# A nanobody against an RNase H type-1 domain-containing protein

The target, an RNase H type-1 domain-containing protein from the Microgenomates group: MPERGQVTTKPFTFRIHTDGGARGNPGPAAIGVIISGSGSQTNPGLQVRVRHSAFIGETTNNVAEYTAVREALYRFKEILSEKKLDPESVRVVFFLDSTLVVNQLNGTFKVKDPVLRELLFSIRTLEEGVGGISYTYVPRESNREADQLVNLALDKALYT

The starting nanobody, numbered sequentially along its chain: QVQLQESGGGLVQPGGSLRLSCIASGRTSDIYPMGWFRQVPGKERTFVSGIAWKLDSTYYVNSVKGRFTISRDRAKNTVYLQMNSLKPEDTAVYYCAAFVPLRVYSYWGQGTQVTVSS

Structure prediction before any mutation:
Amino acid sequence: MPERGQVTTKPFTFRIHTDGGARGNPGPAAIGVIISGSGSQTNPGLQVRVRHSAFIGETTNNVAEYTAVREALYRFKEILSEKKLDPESVRVVFFLDSTLVVNQLNGTFKVKDPVLRELLFSIRTLEEGVGGISYTYVPRESNREADQLVNLALDKALYT
Amino acid sequence: QVQLQESGGGLVQPGGSLRLSCIASGRTSDIYPMGWFRQVPGKERTFVSGIAWKLDSTYYVNSVKGRFTISRDRAKNTVYLQMNSLKPEDTAVYYCAAFVPLRVYSYWGQGTQVTVSS
């Protein structure tokens, strides 16, 4: 029956940069999220680029980093629904500039802080059903756009 | 604001079953997780199970997989936890939790006691 080539088997890959930070630890905090996806054999012209930032109130740097990942997963799943993409056929690579958080998200390090454990639970629930998710460290200079979104959200909340 | 009210706890023998309910009022998210935590006196609350039901995403800690089932009735704004093959170590106060967009901390119910004892 399928004599011609099937173009539906190659997964659509998303690249997600997140950053979260506080001014003070704890202090006013914000998140920055950049979601990019492009080019699959199923959808050769499909392009996705979403930028999201938000002030998240008073908290710590690590809580902000986790919150950024949770919010990114939320927005990512909204995108999948809007674009009618099957989550099981999709791959996601997250890029963060914290080795501690990357190792915690990958399951290499245990998480003991109760607030971070609540956030991790929400992240794990949002990960379910997606074909593949990985978390990768990048240096801060390679996470510049996400960092700029954090600073813009903080400046907007604190000074306007 | 989200308000959560749990029910369905009680005393049950090992091997028995209970069904917990959590009725939510206020704004909840079809995508953001809702679910259950439990707490034994003197210890931290721990995760049990969560659901982000629009995407049919469910999560269970290993100790309850195959025994507990989480579900949601959207029309009643209610989350359920069916607990089968209960063991004494499942004894705890069970709390319903809801996460909403951009809120770091979850909303919590007041808890329902589950006791598994001979």
């Amino acid at each position: 029956m399928p004599e011609r080539g099937q173009v539906t088997t190659k997964p659509f890959t998303f690249r997600i940069h997140t950053d979260g930070g506080a001014r003070g630890n704890p202090g006013p905090a914000a998140i920055g999220v950049i979601i990019s996806g492009s080019g699959s054999q199923t959808n050769p012209g499909l392009q996705v680029r979403v930028r999201h930032s938000a002030f998240i109130g008073e908290t710590t740097n690590n809580v902000a980093e986790y919150t950024a990942v949770r919010e990114a997963l939320y927005r990512f799943k909204e995108i999948l629904s809007e674009k009618k993409l099957d989550p099981e056929s999709v791959r996601v690579v997250f890029f963060l500039d914290s080795t501690l958080v990357v190792n915690q998200l990958n399951g290499t390090f245990k998480v003991k802080d109760p607030v971070l454990r609540e956030l991790l639970f929400s992240i794990r629930t949002l990960e379910e059903g997606v074909g593949g998710i990985s978390y990768t460290y990048v240096p801060r200079e390679s996470n510049r756009e996400a960092d700029q979104l954090v600073n813009l959200a903080l400046d907007k909340a604190l000074y306007t | 604001q989200v308000q959560l009210q749990e029910s369905g706890g009680g005393l049950v023998q090992p091997g028995g079953s209970l069904r917990l309910s959590c009725i939510a009022s206020g704004r909840t998210s079809d995508i953001y997780p809702m679910g259950w935590f439990r707490q034994v006196p003197g210890k931290e609350r721990t995760f049990v199970s969560g659901i982000a039901w629009k995407l049919d995403s469910t999560y269970y800690v290993n100790s309850v997989k195959g025994r507990f089932t989480i579900s949601r009735d959207r029309a009643k704004n209610t989350v359920y936890l069916q607990m089968n093959s209960l063991k004494p170590e499942d004894t705890a106060v069970y709390y319903c939790a809801a996460f909403v967009p951009l809120r770091v901390y979850s909303y919590w119910g007041q808890g329902t006691q589950v006791t598994v004892s001979s």

All structures and binding effects here are computed rather than measured, and they may be mistaken.

## CDR3 and the edge of CDR1

Problem: With the binder swaps Leu102Gly and Ser106Asp, does the starting design, our reference, become less sticky toward the target?

Solution: Yes, far less sticky, by prediction. In the reference, CDR3's Leu102 rests against target Ala54 and Glu71, while Ser106 hydrogen-bonds to target Glu118. The variant finds no reliable pose. Glycine removes a hydrophobic side chain and aspartate brings negative charge toward a glutamate, so either could be responsible.

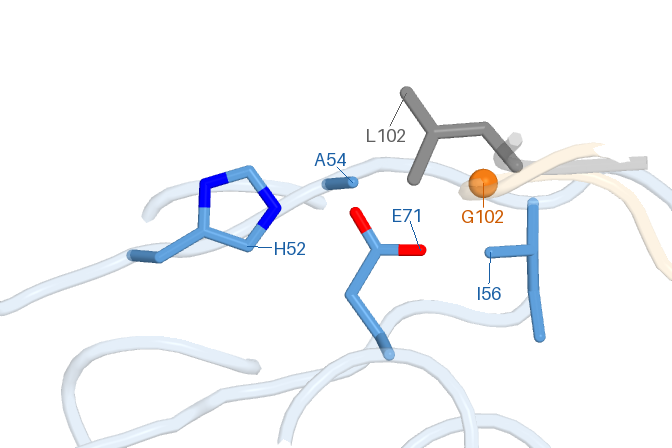
Leu102Gly near target His52, Ala54, Ile56 and Glu71, with the old side chain gray, the new one orange and the target's residues blue. These views use one predicted model apiece and draw its polar contacts as dashes; the discussion ignores those that don't recur across predictions.

Problem: How would you describe the impact of Pro101Gly on binding?

Solution: Strongly negative, the prediction says. Pro101 in CDR3 lies against target Tyr74, and with glycine the binder cannot be placed with confidence. Glycine's flexibility may leave the loop too loose to hold its shape.

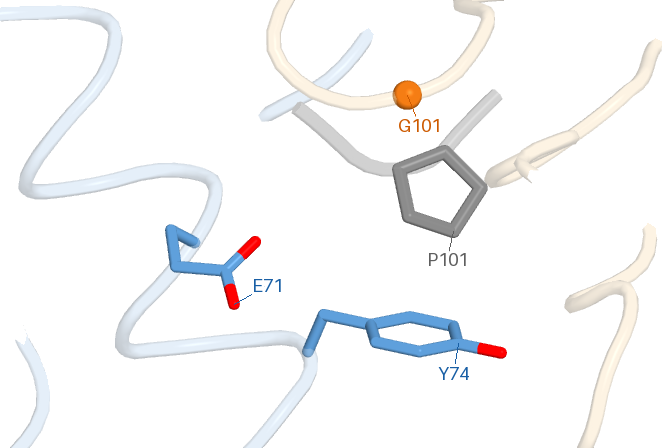
Pro101Gly beside target Glu71 and Tyr74.

Problem: What's the binding verdict on Ser106Asn?

Solution: Indifferent, with no real change expected. Asparagine only grazes target Glu118, giving up serine's hydrogen bond, and binder Ile31 slips off target Tyr74. Neither contact seems essential, and the reference stands.

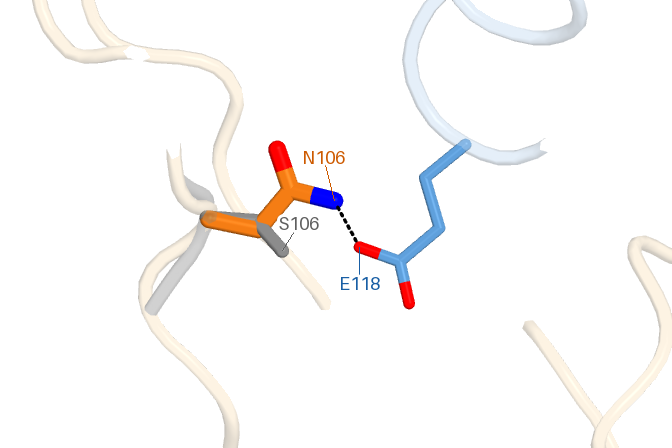
Ser106Asn beside target Glu118.

Problem: Does the variant with Leu102Phe and Arg103Asn gain or lose affinity compared with the reference?

Solution: It loses a great deal of predicted affinity. Leu102's packing and Arg103's backbone hydrogen bond to target Arg70 give way to an uncertain pose. An aromatic ring may be too bulky for leucine's place, but the paired swaps leave the cause open.

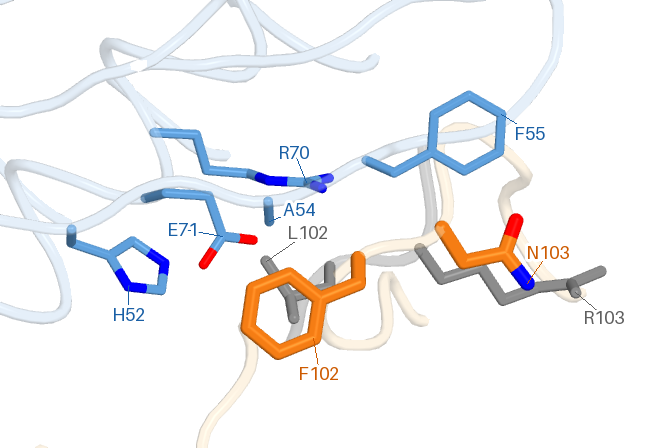
Leu102Phe and Arg103Asn near target His52, Ala54, Arg70 and Glu71.

Problem: Does Ile31Val hurt or help binding?

Solution: Neither, in the model. The shorter CDR1 side chain loses its hold on target Tyr74, while binder Ser57 gains a hydrogen bond to the backbone of target Thr125. Position 31 looks peripheral, and we keep the starting design.

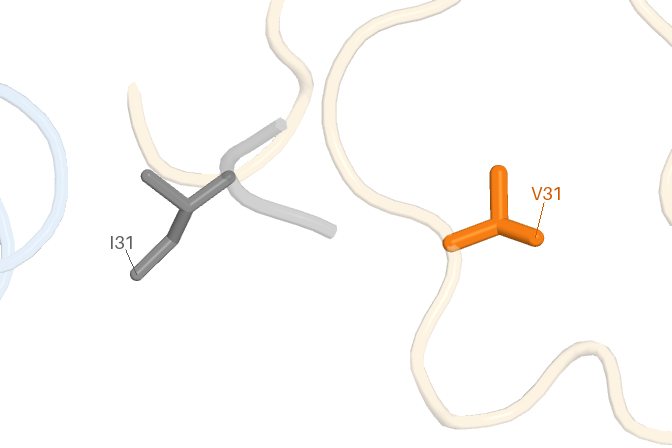
Ile31Val, with the old binder laid onto the new pose and no target residue near enough to draw.

## CDR2 and the other loops

Problem: The claim is that Leu55Phe with Thr58Ser makes a better binder than the reference. Agree or disagree?

Solution: Agree; it is predicted to bind far better. In CDR2, Leu55 leans only on target Lys77, whereas phenylalanine spreads across target Tyr74, Lys77, Glu78 and Leu126. Binder Lys54 gains a salt bridge with target Glu78, though Ile31 loosens from Tyr74. Position 58 just brushes target Glu128 either way, so the broad ring is the likelier cause, although it is not tested alone. Both swaps enter the reference.

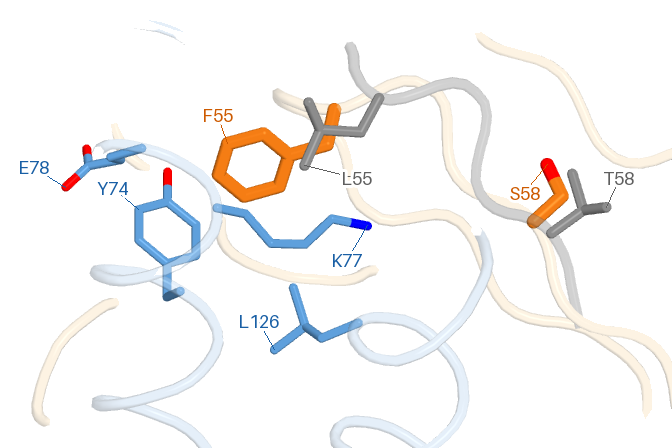
Leu55Phe and Thr58Ser, with target Tyr74, Lys77, Glu78 and Leu126.

Problem: With Phe55Lys and Ser58Tyr, does the binder become less sticky?

Solution: Yes, it is modelled as less sticky. Lys55 keeps no lasting contact, and Tyr58 stays as marginal as serine. Binder Lys54 loses its salt bridge, and Pro33 leaves target Leu126. A flexible, positive chain is plausibly a poor substitute for a ring beside target Lys77.

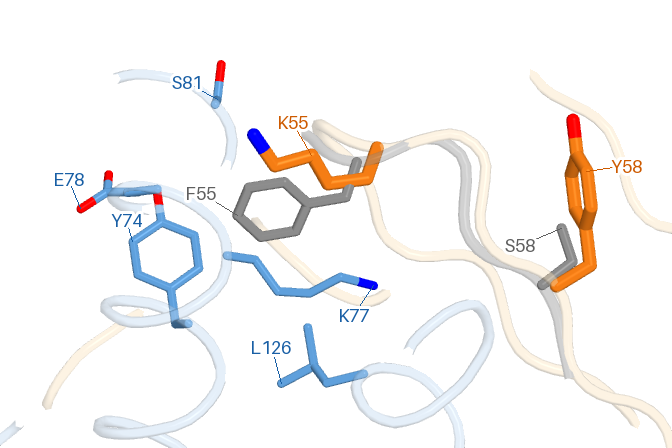
Phe55Lys and Ser58Tyr, with target Tyr74, Lys77, Glu78 and Leu126.

Problem: How would you describe the impact of Ile31Leu with Arg103Leu?

Solution: Negative, most likely. Leu31 settles against target Tyr74, which isoleucine now hardly reaches, and Leu103 retains the backbone hydrogen bond to target Arg70. These contacts do not explain the predicted loss.

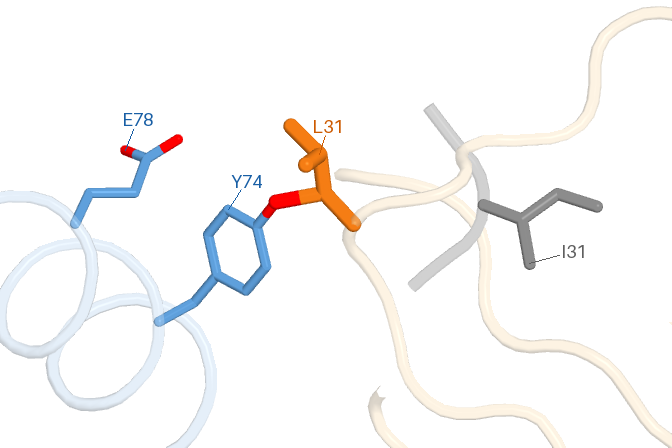
Ile31Leu near target Tyr74 and Glu78, with the old binder laid onto the new pose.

## CDR1 and the target's helices

Problem: What's the binding verdict on Tyr32Glu with Pro33Thr?

Solution: Favorable, with stronger binding predicted. Tyr32 lies along target Arg70, Glu71 and Tyr74, hydrogen-bonding to Glu71. Glutamate keeps the Tyr74 contact and forms a salt bridge with Arg70, despite the like charge of Glu71 nearby. Pro33 simply presses on target Ser122 and Leu126, whereas threonine hydrogen-bonds to Ser122 and fits against Thr125 and Leu126. Binder Tyr59 also replaces Phe37 against target Phe121. The new polar pairings may share the credit, and both swaps are carried forward.

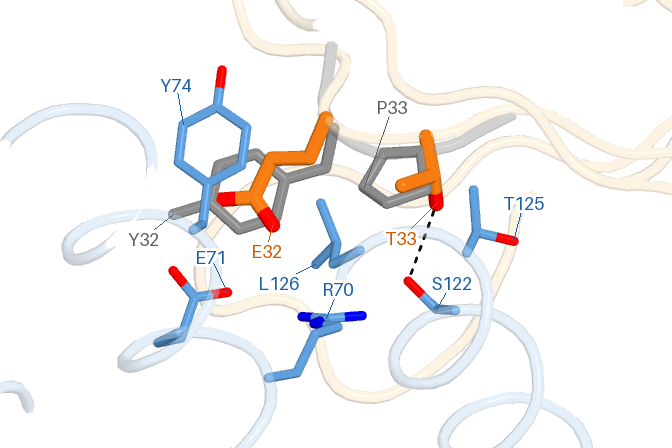
Tyr32Glu and Pro33Thr, with target Arg70, Glu71, Tyr74, Ser122, Thr125 and Leu126.

Problem: Does the variant with Ile31Trp and Ser106Lys gain or lose affinity?

Solution: Neither; computed affinity is about conserved. Even tryptophan only skims target Tyr74. Lys106 lies against target Glu118 in place of the hydrogen bond, without forming a salt bridge. Binder Val104 reaches target Thr59 as Tyr105 leaves target Val115. Both swapped positions appear tolerant, and the reference is unchanged.

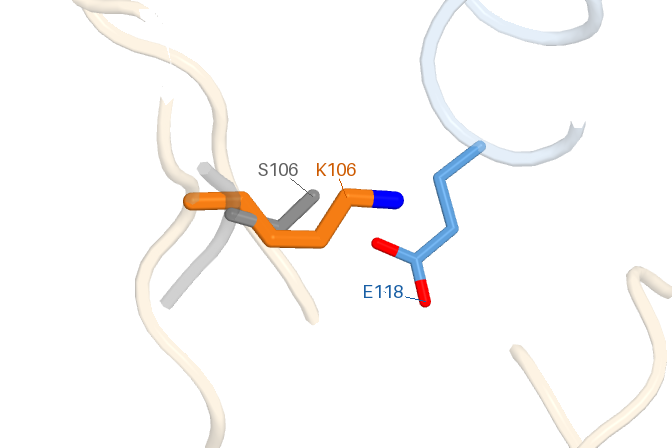
Ser106Lys beside target Glu118.

Problem: Do Thr33Gln and Gly50Asn together hurt or help?

Solution: Neither, by prediction. Gln33 hydrogen-bonds to the backbone of target Ser122 but leaves Leu126. In CDR2, Asn50 adds packing and a hydrogen bond at target Thr125, which glycine scarcely meets. However, binder Glu32 loses its salt bridge, and Phe99 withdraws from target Arg70 and Leu119. Gains and losses may cancel, and neither swap is kept.

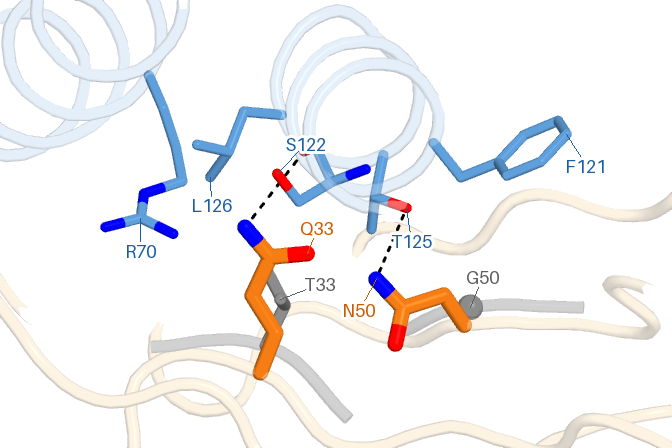
Thr33Gln and Gly50Asn, with target Arg70, Phe121, Ser122, Thr125 and Leu126.

Problem: The claim is that Glu32Asp with Phe55Leu binds better than the reference. Agree or disagree?

Solution: Disagree; it is expected to bind far worse. Asp32 preserves the salt bridge to target Arg70 and the contact with Tyr74. Leu55, though, keeps target Lys77 while surrendering Tyr74 and Glu78. Binder Lys54 loses its salt bridge, and Ser57 and Tyr59 shed some packing. Suspicion falls on the missing ring, without clearing aspartate.

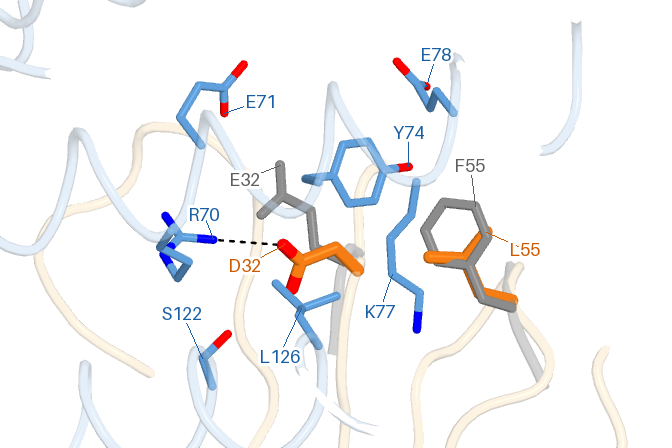
Glu32Asp and Phe55Leu, with target Arg70, Glu71, Tyr74, Lys77 and Glu78.

## CDR3 and its neighbours

Problem: With Pro101Ser, does the binder become less sticky?

Solution: No, the model makes it stickier. Proline by now barely meets target Glu71, and serine only brushes Arg70 and Glu71. Binder Val104 gains target Thr59, while Phe99 and Tyr59 lose some packing. The contacts offer no clear explanation; perhaps serine lets CDR3 adjust without becoming as loose as it would with glycine. This variant becomes the reference.

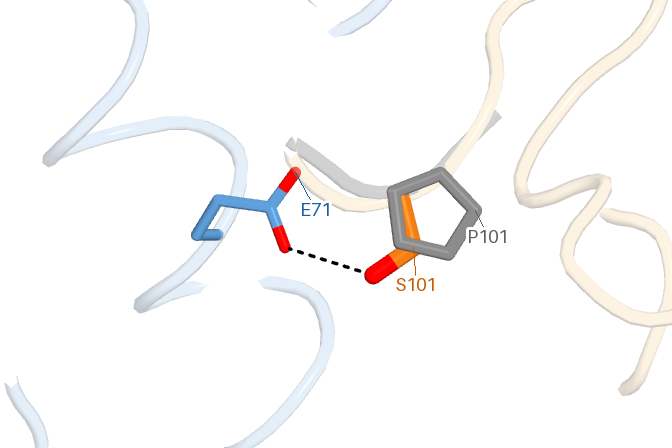
Pro101Ser beside target Glu71.

Problem: How would you describe the impact of Glu32Arg with Ser101Thr?

Solution: Negative, as computed. Arg32 switches the salt bridge from target Arg70 to Glu71, and Thr101 hydrogen-bonds to Glu71 too. But binder Leu102 loses its packing on target Ala54 and Glu71, along with its backbone hydrogen bond. Attractive new bonds may be displacing a more valuable anchor.

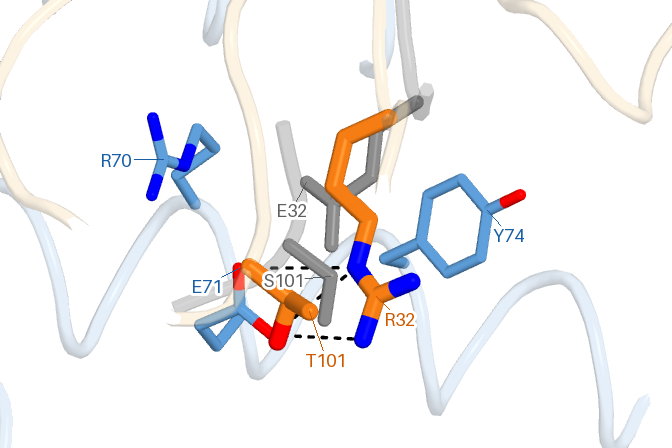
Glu32Arg and Ser101Thr, with target Arg70, Glu71 and Tyr74.

Problem: What's the binding verdict on Ser101Pro with Tyr105Phe?

Solution: Unfavorable, with weaker binding predicted. Position 101 touches the target only faintly either way, while Phe105, lacking tyrosine's hydroxyl, no longer holds against target Val115. Restoring proline undoes a favorable swap, so we cannot say how much Phe105 costs.

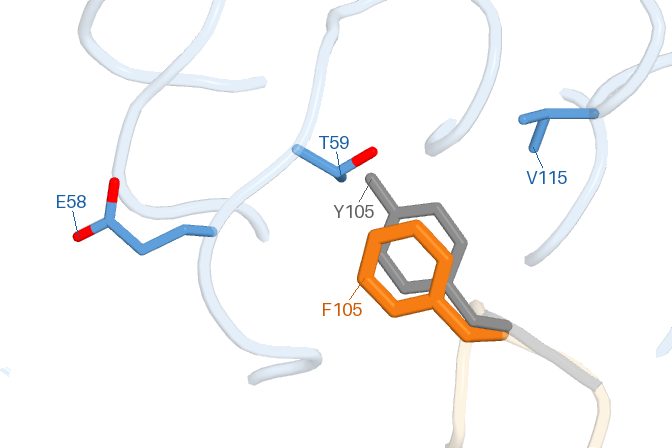
Tyr105Phe near target Glu58, Thr59 and Val115.

Problem: Does the variant with Tyr59Lys and Arg103Tyr gain or lose affinity?

Solution: Neither; predicted affinity holds about level. In CDR2, Lys59 still lies against target Arg124 and Glu128, trading contact with Thr125 for a salt bridge to Glu128. Tyr103 keeps the hydrogen bond to target Arg70, which uses the binder's backbone. Binder Val104 gains target Thr67, and Phe37 leaves target Glu118. The exchange seems even, and the reference stays.

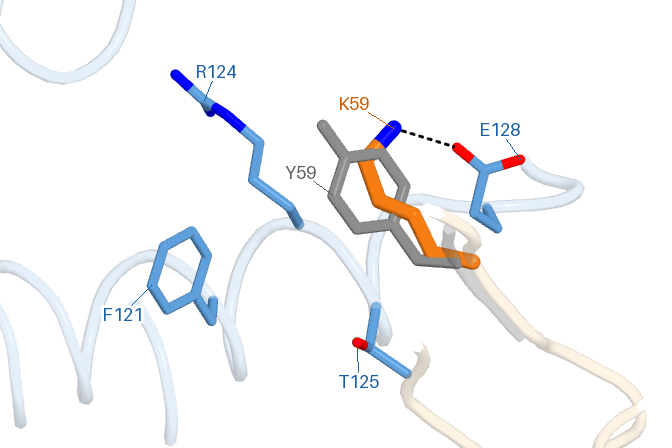
Tyr59Lys, with target Phe121, Arg124, Thr125 and Glu128.

## The whole interface

The best design carries Tyr32Glu, Pro33Thr, Leu55Phe, Thr58Ser and Pro101Ser. It has a confidently modelled interface and is predicted to bind far better than the start.

Its sequence: QVQLQESGGGLVQPGGSLRLSCIASGRTSDIETMGWFRQVPGKERTFVSGIAWKFDSSYYVNSVKGRFTISRDRAKNTVYLQMNSLKPEDTAVYYCAAFVSLRVYSYWGQGTQVTVSS

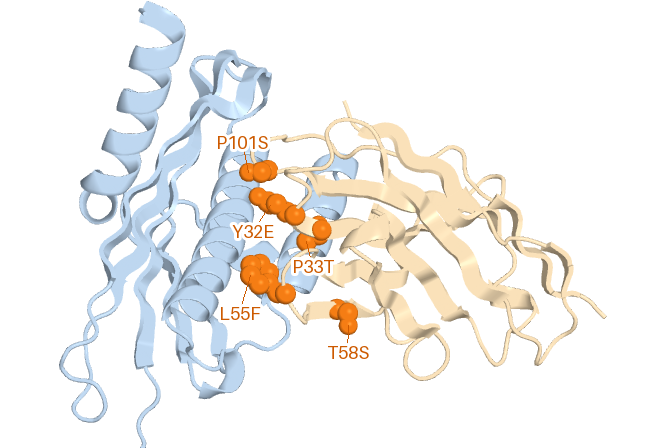
The final complex, with the target pale blue, the binder pale orange and the side chains that differ from the start as orange spheres.

The predictions favor an aromatic ring at binder position 55, covering target Tyr74, Lys77 and Glu78, with binder Lys54 paired to Glu78. In CDR1, they favor glutamate at 32 facing target Arg70, together with a small polar residue at 33 bonding to target Ser122. In CDR3, they prefer serine at 101 and leucine at 102, seated against target Ala54 and Glu71.

Around these, binder Val104 meets target Ile56, Thr59 and Val63, and Tyr105 meets target Val115. The framework joins in, with Phe47 on target Phe121, Phe37 and Trp108 on Glu118, and Glu44 paired with Arg117. Binder positions 31 and 106 appear more forgiving.

The predictions argue against glycine at 101 and, less directly because the swaps come in pairs, against replacing Phe55 or Leu102. For this target, they favor a new salt bridge or hydrogen bond only when the packing of those two anchors survives.